# Substitutions in a minibinder against a Myxococcaceae DUF4833 protein

The surface covered by the starting binder combined exposed aromatic side chains, hydrophobic strand residues, and a short helix beside charged loops. It belonged to the target, a DUF4833 domain-containing protein from Myxococcaceae.

Target sequence: MTWLRNAVVAVLTAFCALAATEASAQTTPSAFFLSRSENRNQVHYALRVDESCRPVGTQPVFVYWRMLERGESEVEDLLGVEQPVYGLDGTQQVEATADGWKVRIRLRAFPERPIDITTSTARGQCTVQAWTRVGAHVAQLEHIFVKTSWPFSVDFVRLDGTGPDGHPVTELVRSRD

The 63-residue minibinder met this surface with two helices.

Starting binder: MKYLTKTSRLLFTGIPPLTILRKLYHIMKENVEGFSVEEFDAWAKQVVRDIMVEQFGEENYVE

Computed backbone of the complex, before any changes:
């Protein structure tokens, strides 16, 4: 009878290992996005997490295009030439919180306004949110809008989010020339 | 070292050449046999550098 029990355990163990392998990779929705007045395309900032909603690696936040002018599901990598404008600095600061994780990032083009991306697990679901100062308050950052004028001017950068009271908040950041 | 005001605006700008370069990238990727993203990117970096140095001076551009 012993050999039959060992055979059943081995089969169950192998089956569980295959199932775990198939479910090992997870991604989350983007935490916030950036758009520009020239077109409909969007730059998205998203977090790689494991099955426990923990940020993966030393650079867990990644950046990609959603090419809405080419199609609703068209995503592409940044080009290297685009990194100074849309990319992140090389250091992402990861720390645990009471109910999840926090990753602090800086945009290469706007390093003076750090952004925190938080995770939390509720009802078995990993949620991801971005936070930064918007006006007088730390708010949930949803969107950065860049208003441009030909050929090289930024008229303003607008931060859009949701404040502590659940109402929309916005901040206009202007060039200081 | 913090970026200078002009450099900071450039790094967060909608540099119209980058938007044009992205459109050109799609055209070339779809139509040029043997297209290399790495070669395109190296060329595009040089183009952006040349434009920015001409418009803003070398001391104000950081890759």
């Amino acid at each position: 009878m012993t050999w039959l029990r060992n055979a059943v355990v081995a089969v169950l163990t192998a089956f569980c290992a295959l199932a775990a392998t198939e479910a090992s990779a997870q991604t989350t929705p983007s935490a916030f996005f950036l758009s520009r007045s020239e077109n409909r395309n969007q730059v998205h900032y998203a977090l790689r997490v494991d099955e426990s909603c923990r940020p993966v690696g030393t650079q867990p936040v990644f950046v990609y295009w959603r090419m809405l002018e080419r199609g609703e599901s068209e995503v592409e990598d940044l080009l290297g030439v685009e990194q100074p404008v849309y990319g992140l600095d090389g250091t992402q600061q990861v720390e645990a919180t009471a109910d999840g994780w926090k990753v602090r990032i800086r945009l290469r083009a706007f390093p003076e306004r750090p952004i925190d991306i938080t995770t939390s697990t509720a009802r078995g679901q990993c949620t991801v949110q971005a936070w930064t100062r918007v006006g007088a308050h730390v708010a949930q950052l949803e969107h950065i809008f860049v208003k441009t004028s030909w050929p090289f001017s930024v008229d303003f950068v607008r931060l859009d989010g949701t404040g502590p009271d659940g109402h929309p908040v916005t901040e206009l950041v202007r060039s200081r020339d | 070292m913090k970026y200078l005001t002009k450099t900071s605006r450039l790094l967060f700008t909608g540099i119209p050449p980058l938007t044009i370069l992205r459109k050109l990238y799609h055209i070339m990727k779809e139509n040029v046999e043997g297209f290399s993203v790495e070669e395109f990117d190296a060329w595009a970096k040089q183009v952006v550098r040349d434009i920015m140095v001409e418009q803003f001076g070398e001391e104000n551009y950081v890759e």

All structures and binding effects described here were computed, and would need experiments to confirm them. Each variant was made from the running best and compared with it. Target residues are identified as such; all others belong to the binder.

## 1. F12R/A44E

Phe12, in the first helix, lay among target Leu34, Leu107, Ala109, Phe110, Ile144 and Val157. Ala44, in the second, touched target Val81. Predicted binding was greatly reduced, and the pair was dropped. No reliable pose emerged. Both substitutions put charges against nonpolar surface, so either could have been responsible.

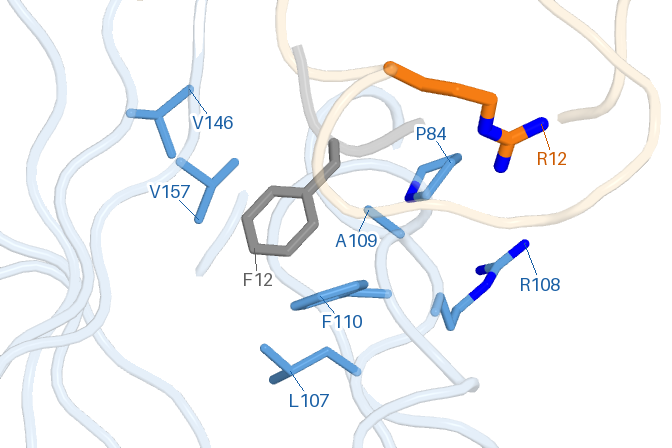
F12R (old side chain gray, new orange) amid target residues in blue, including Ala109, Phe110 and Val157. Only one of the repeated predictions is pictured each time, with dashes for its possible hydrogen bonds; the text counts only contacts that most of the models share.

## 2. L11R/G14R

In the first helix, Leu11 only grazed target Val85 and Ala109, as Gly14 did target Arg36, Glu38, Thr148 and Val154. The pair was predicted to improve binding and became the running best.

In a shifted pose, Arg11 lay against target Ala109 and Pro111, and Arg14 formed a salt bridge with target Asp177. Thr13 and Ile15 gained backbone hydrogen bonds to target Val154 and Phe152, respectively. The longer side chains may have reached underused surface, though neither was tested alone.

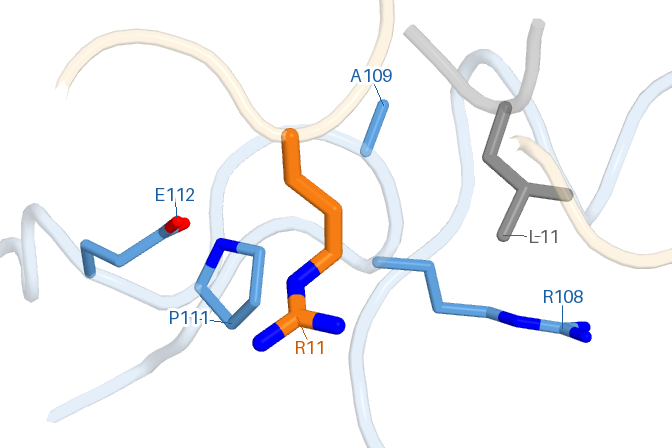
L11R near target Ala109 and Pro111, with the old binder laid onto the new pose.

## 3. E30D

Glu30, late in the first helix, formed a salt bridge with target Arg70. Predicted binding was essentially unchanged, and glutamate stayed. Although the pose moved, the shorter aspartate kept the bridge, which probably explained the tolerance.

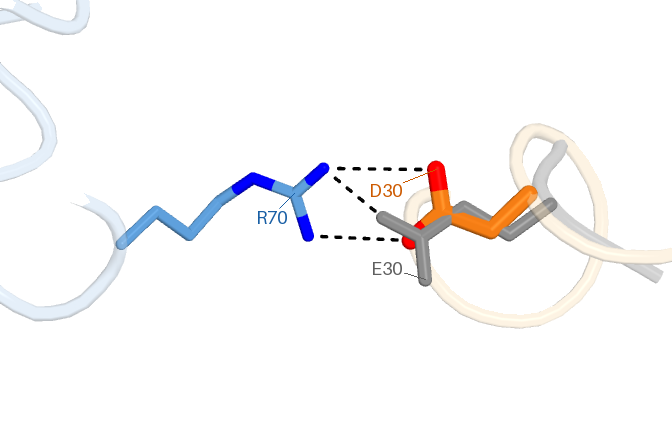
E30D beside target Arg70.

## 4. I20G/F56Y

Ile20 in the first helix rested on target Trp150, and Phe56 in the second on target Phe152. This variant was expected to be a weaker binder and was set aside.

Gly20 made no lasting contact, Tyr56 only brushed target Phe152, and the shifted binder lost the backbone bonds from Thr13 and Ile15. Glycine's flexibility or tyrosine's added hydroxyl could have been the cause.

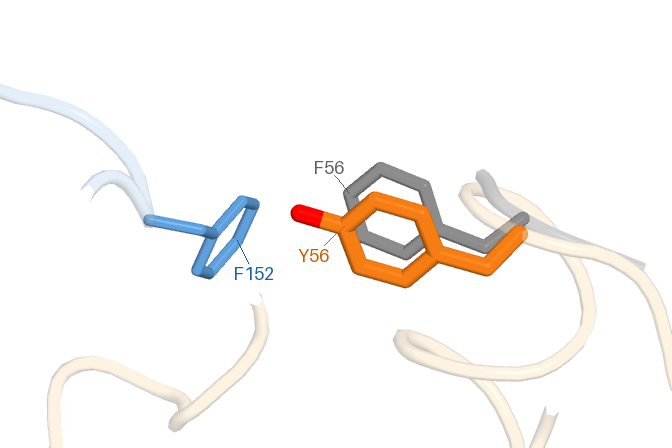
F56Y beside target Phe152.

## 5. L10I/L18H

Along the first helix, Leu10 touched target Ser175, while Leu18 covered Val81, Glu82 and Val85 on the target's helix. The substitutions were predicted to impair binding and were not kept.

Ile10 made only glancing contact. His18 hydrogen-bonded to the backbone of target Val81, and Arg9 came close to the like-charged target Arg176. The new bond may not have repaid placing a polar ring against valines.

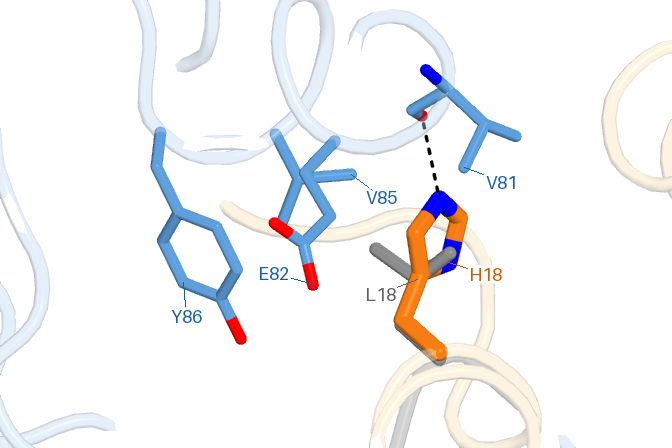
L18H with target Val81, Glu82, Val85 and Tyr86.

## 6. T13S/I20A

Thr13 shared a backbone hydrogen bond with target Val154, touched target Ser175 and bonded to target Asp177. Ile20 still met target Trp150. The variant was predicted to bind more tightly, making it the running best.

Ser13 only skimmed the target, and Ala20 had no stable partner. However, the pose changed, bringing Tyr3 against target Arg174 and Arg176, and Leu4 against target Phe110. These N-terminal contacts plausibly outweighed the local losses, but the credit could not be divided between the substitutions.

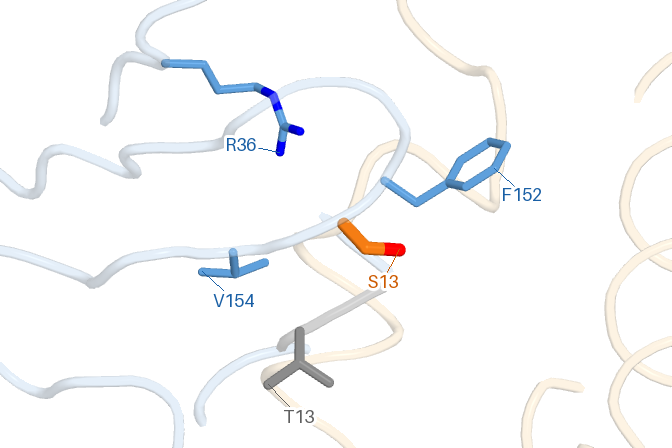
T13S near target Arg36, Phe152 and Val154, with the old binder overlaid on the new pose.

## 7. R9F/R22I

Arg9 touched target Ser175. Further along the first helix, Arg22 lay against target Met67 and Leu79, formed salt bridges with target Glu76 and Glu82, and bonded to the backbone of target Asp77. Predicted binding fell sharply, and both arginines stayed. With no dependable pose, contacts could not show which substitution did the damage.

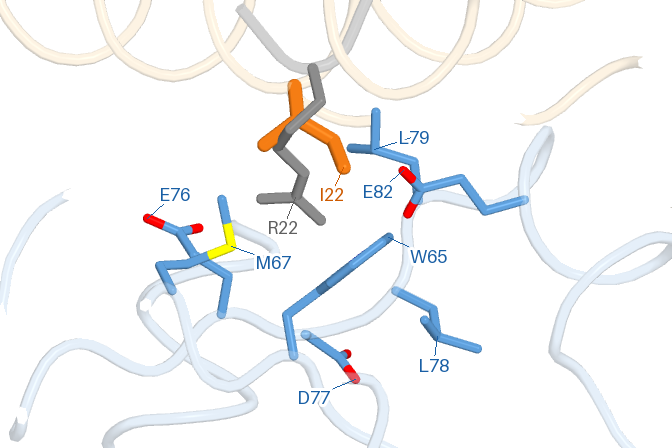
R22I among target residues including Met67, Glu76, Leu79 and Glu82.

## 8. S8K

Ser8, early in the first helix, hydrogen-bonded to target Glu112 and the backbone of target Ala109. Lysine was predicted to be very harmful and was rejected.

Lys8 found no steady partner, and the displaced binder lost packing from Tyr3 and Leu4. A short hydroxyl apparently fitted where a long cation did not, despite the nearby acid.

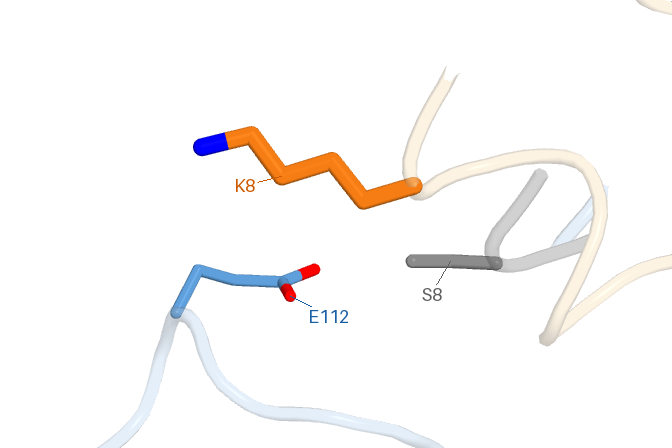
S8K near target Glu112, with the old binder superimposed on the new pose.

## 9. F12V/F40I

Phe12 sat among target Leu34, Val85, Ala109, Phe110, Val146 and Val157, whereas Phe40 in the second helix scarcely reached target Leu79. The result was expected to be a much weaker binder and was discarded. No pose could be assigned with confidence. Valine probably underfilled the hydrophobic site, although F40I might also have disturbed the binder's fold.

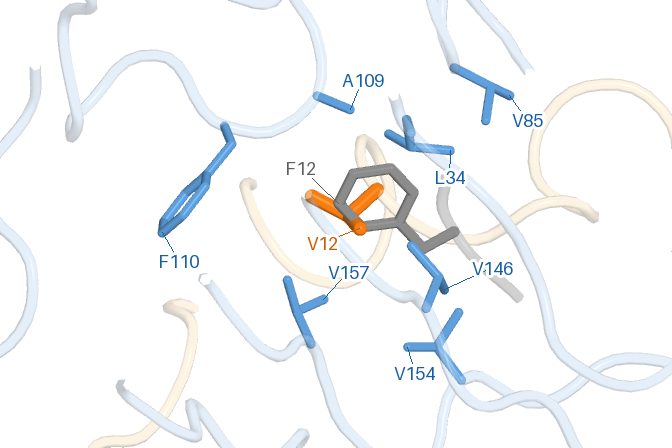
F12V with surrounding target residues, including Leu34, Phe110, Val146 and Val157.

## 10. R11K

Arg11 now rested on target Pro84 and Ala109 and hydrogen-bonded to the backbones of target Pro84 and Arg108, despite the latter's positive charge. The variant was predicted to bind far more weakly, so arginine remained.

Lys11 touched target Pro111 instead. As the pose shifted, Leu10 replaced Leu4 against target Phe110 and Val157. Charge alone was insufficient; arginine's broad, flat end may have helped hold the earlier arrangement.

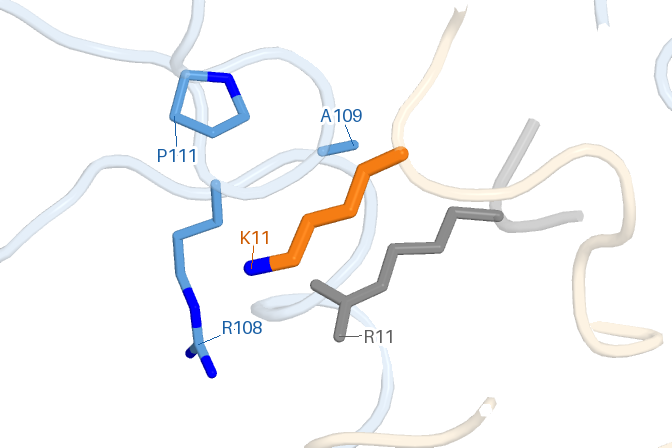
R11K near target Arg108, Ala109 and Pro111, with the old binder laid onto the new pose.

## 11. R9E/K45E

Arg9 contacted target Ser175, and Lys45 in the second helix lay across target Gly80 and Val81. Reversing both charges was predicted to impair binding severely, and neither change was kept.

Glu9 formed salt bridges with target Arg113 and Arg133, but Glu45 hardly reached the surface, and Tyr3 and Leu4 lost packing. The new bridges may have favored a poorer overall pose.

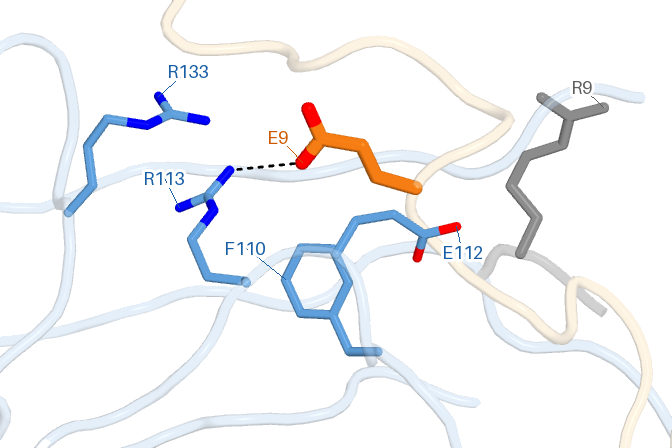
R9E with target Phe110, Glu112, Arg113 and Arg133, the old binder overlaid on the new pose.

## 12. R11W/F35V

Arg11 engaged target Pro84, Arg108 and Ala109, while Phe35, in a loop, had no regular target contact. The pair was predicted to be harmless but offered no gain, leaving the running best in place.

Trp11 kept the packing against target Pro84 and Ala109 without arginine's hydrogen bonds, and Val35 stayed out of contact. This suggested that a broad side chain mattered more than charge at position 11.

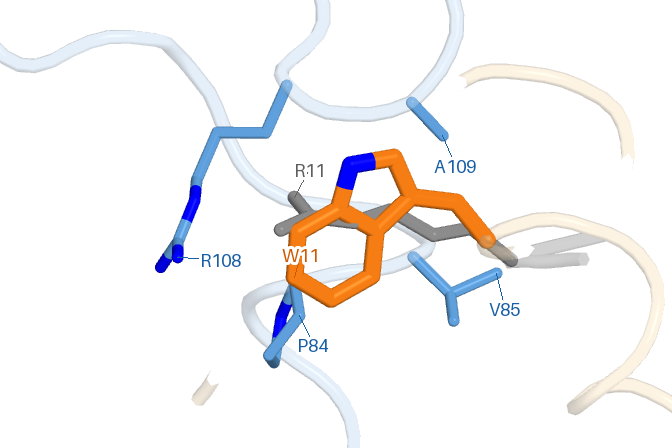
R11W with target Pro84, Val85, Arg108 and Ala109.

## 13. L4R/E33R

Leu4, in the N-terminal loop, nestled against target Phe110, Val154, Val157 and Val173 and paired its backbone with target Arg174. Glu33, in another loop, had no steady target partner. Predicted binding was much reduced, and the variant was dropped.

Neither arginine held onto the target, and Tyr3 and Thr5 lost contacts as the pose moved. Removing the hydrophobic anchor at position 4 seemed the likelier cause.

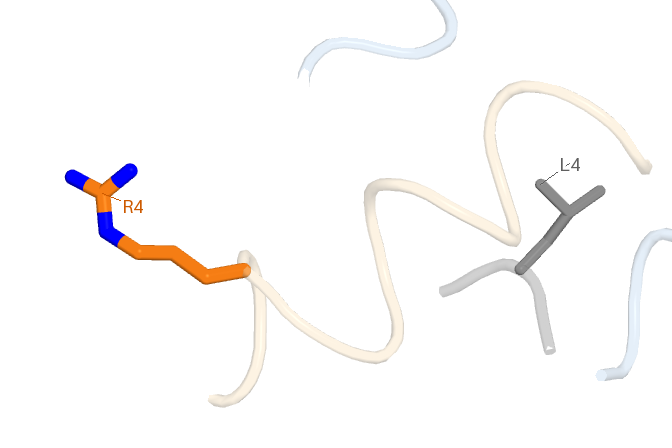
L4R with the old binder laid onto the new pose and no target residue near enough to draw.

## 14. R22L/V48F

Arg22 bridged target Glu76 and Glu82, and Val48 in the second helix touched target Val81. Predicted binding stayed about level, so the running best was retained.

Leu22 lay against target Trp65 and Met67, while Phe48 still met target Val81. Nonpolar packing may have offset the lost salt bridges, which were dispensable in this combination.

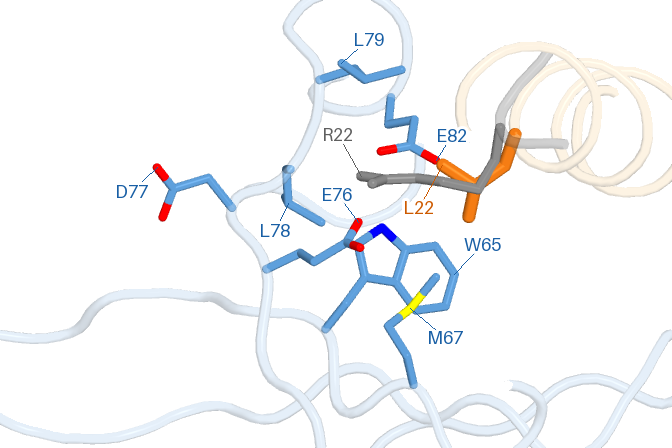
R22L near target Trp65, Met67, Glu76 and Glu82.

## 15. E30D

Glu30 still paired with target Arg70, now in a binder carrying T13S/I20A. Here aspartate was predicted to improve binding, and it was carried forward.

Asp30 preserved the bridge, and Phe40 gained packing against target Leu79. The contacts did not clearly explain why the same substitution had been neutral earlier; its effect seemed to depend on the background.

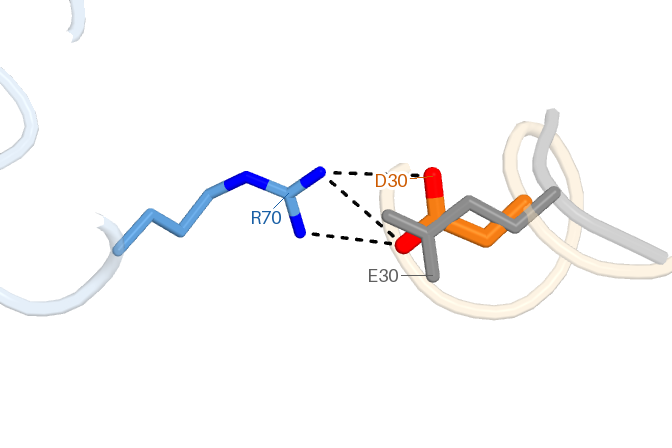
E30D with target Arg70.

## 16. R11M/E63L

Arg11 lay on target Pro84 and Ala109 and bonded to the backbone of target Arg108. The C-terminal Glu63 grazed target Pro84 and Arg108. The variant was predicted to bind more weakly and was not adopted.

Met11 retained only target Ala109, Leu63 met target Pro84, and Lys2 lost its backbone bond to target Arg174. Slender methionine may have covered the site less well than arginine or tryptophan, though E63L could have contributed.

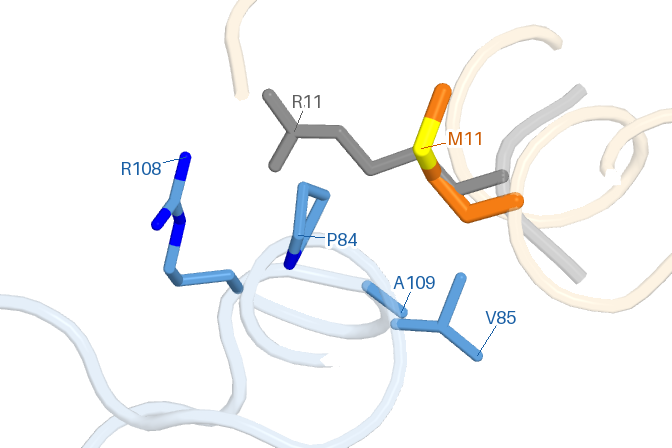
R11M with target Pro84, Val85, Arg108 and Ala109.

## What this target wants from a binder

The best design overall was variant 15, carrying L11R/T13S/G14R/I20A/E30D. It was predicted to bind far more tightly than the start, with a confidently modelled interface.

Final binder: MKYLTKTSRLRFSRIPPLTALRKLYHIMKDNVEGFSVEEFDAWAKQVVRDIMVEQFGEENYVE

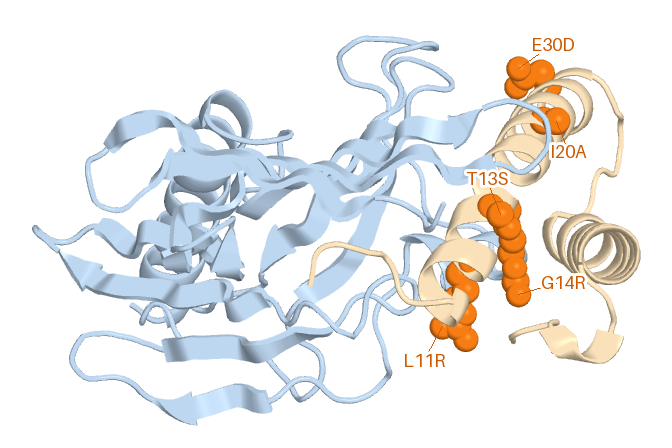
The final complex, with the target pale blue, the binder pale orange and side chains that differ from the start as orange spheres.

The predictions favored hydrophobic anchors, Leu4 and Phe12, against the patch around target Phe110 and Val157. Nearby, they preferred a small hydrogen-bonding serine at position 8 and a broad side chain, arginine or tryptophan, at 11. Leu18 against the target's helix and Phe56 against target Phe152 also appeared worth keeping, though the evidence for these and both anchors came from paired substitutions.

Position 22 accepted salt-bridging arginine or, alongside V48F, leucine. Position 30 suited an acid facing target Arg70, preferably aspartate in the final background.

The predictions disfavored charges at the hydrophobic anchors, a smaller residue at 12, and lysine at 8 or 11. Several of the largest predicted losses coincided with dislodging Tyr3 and Leu4, and new contacts elsewhere did not compensate.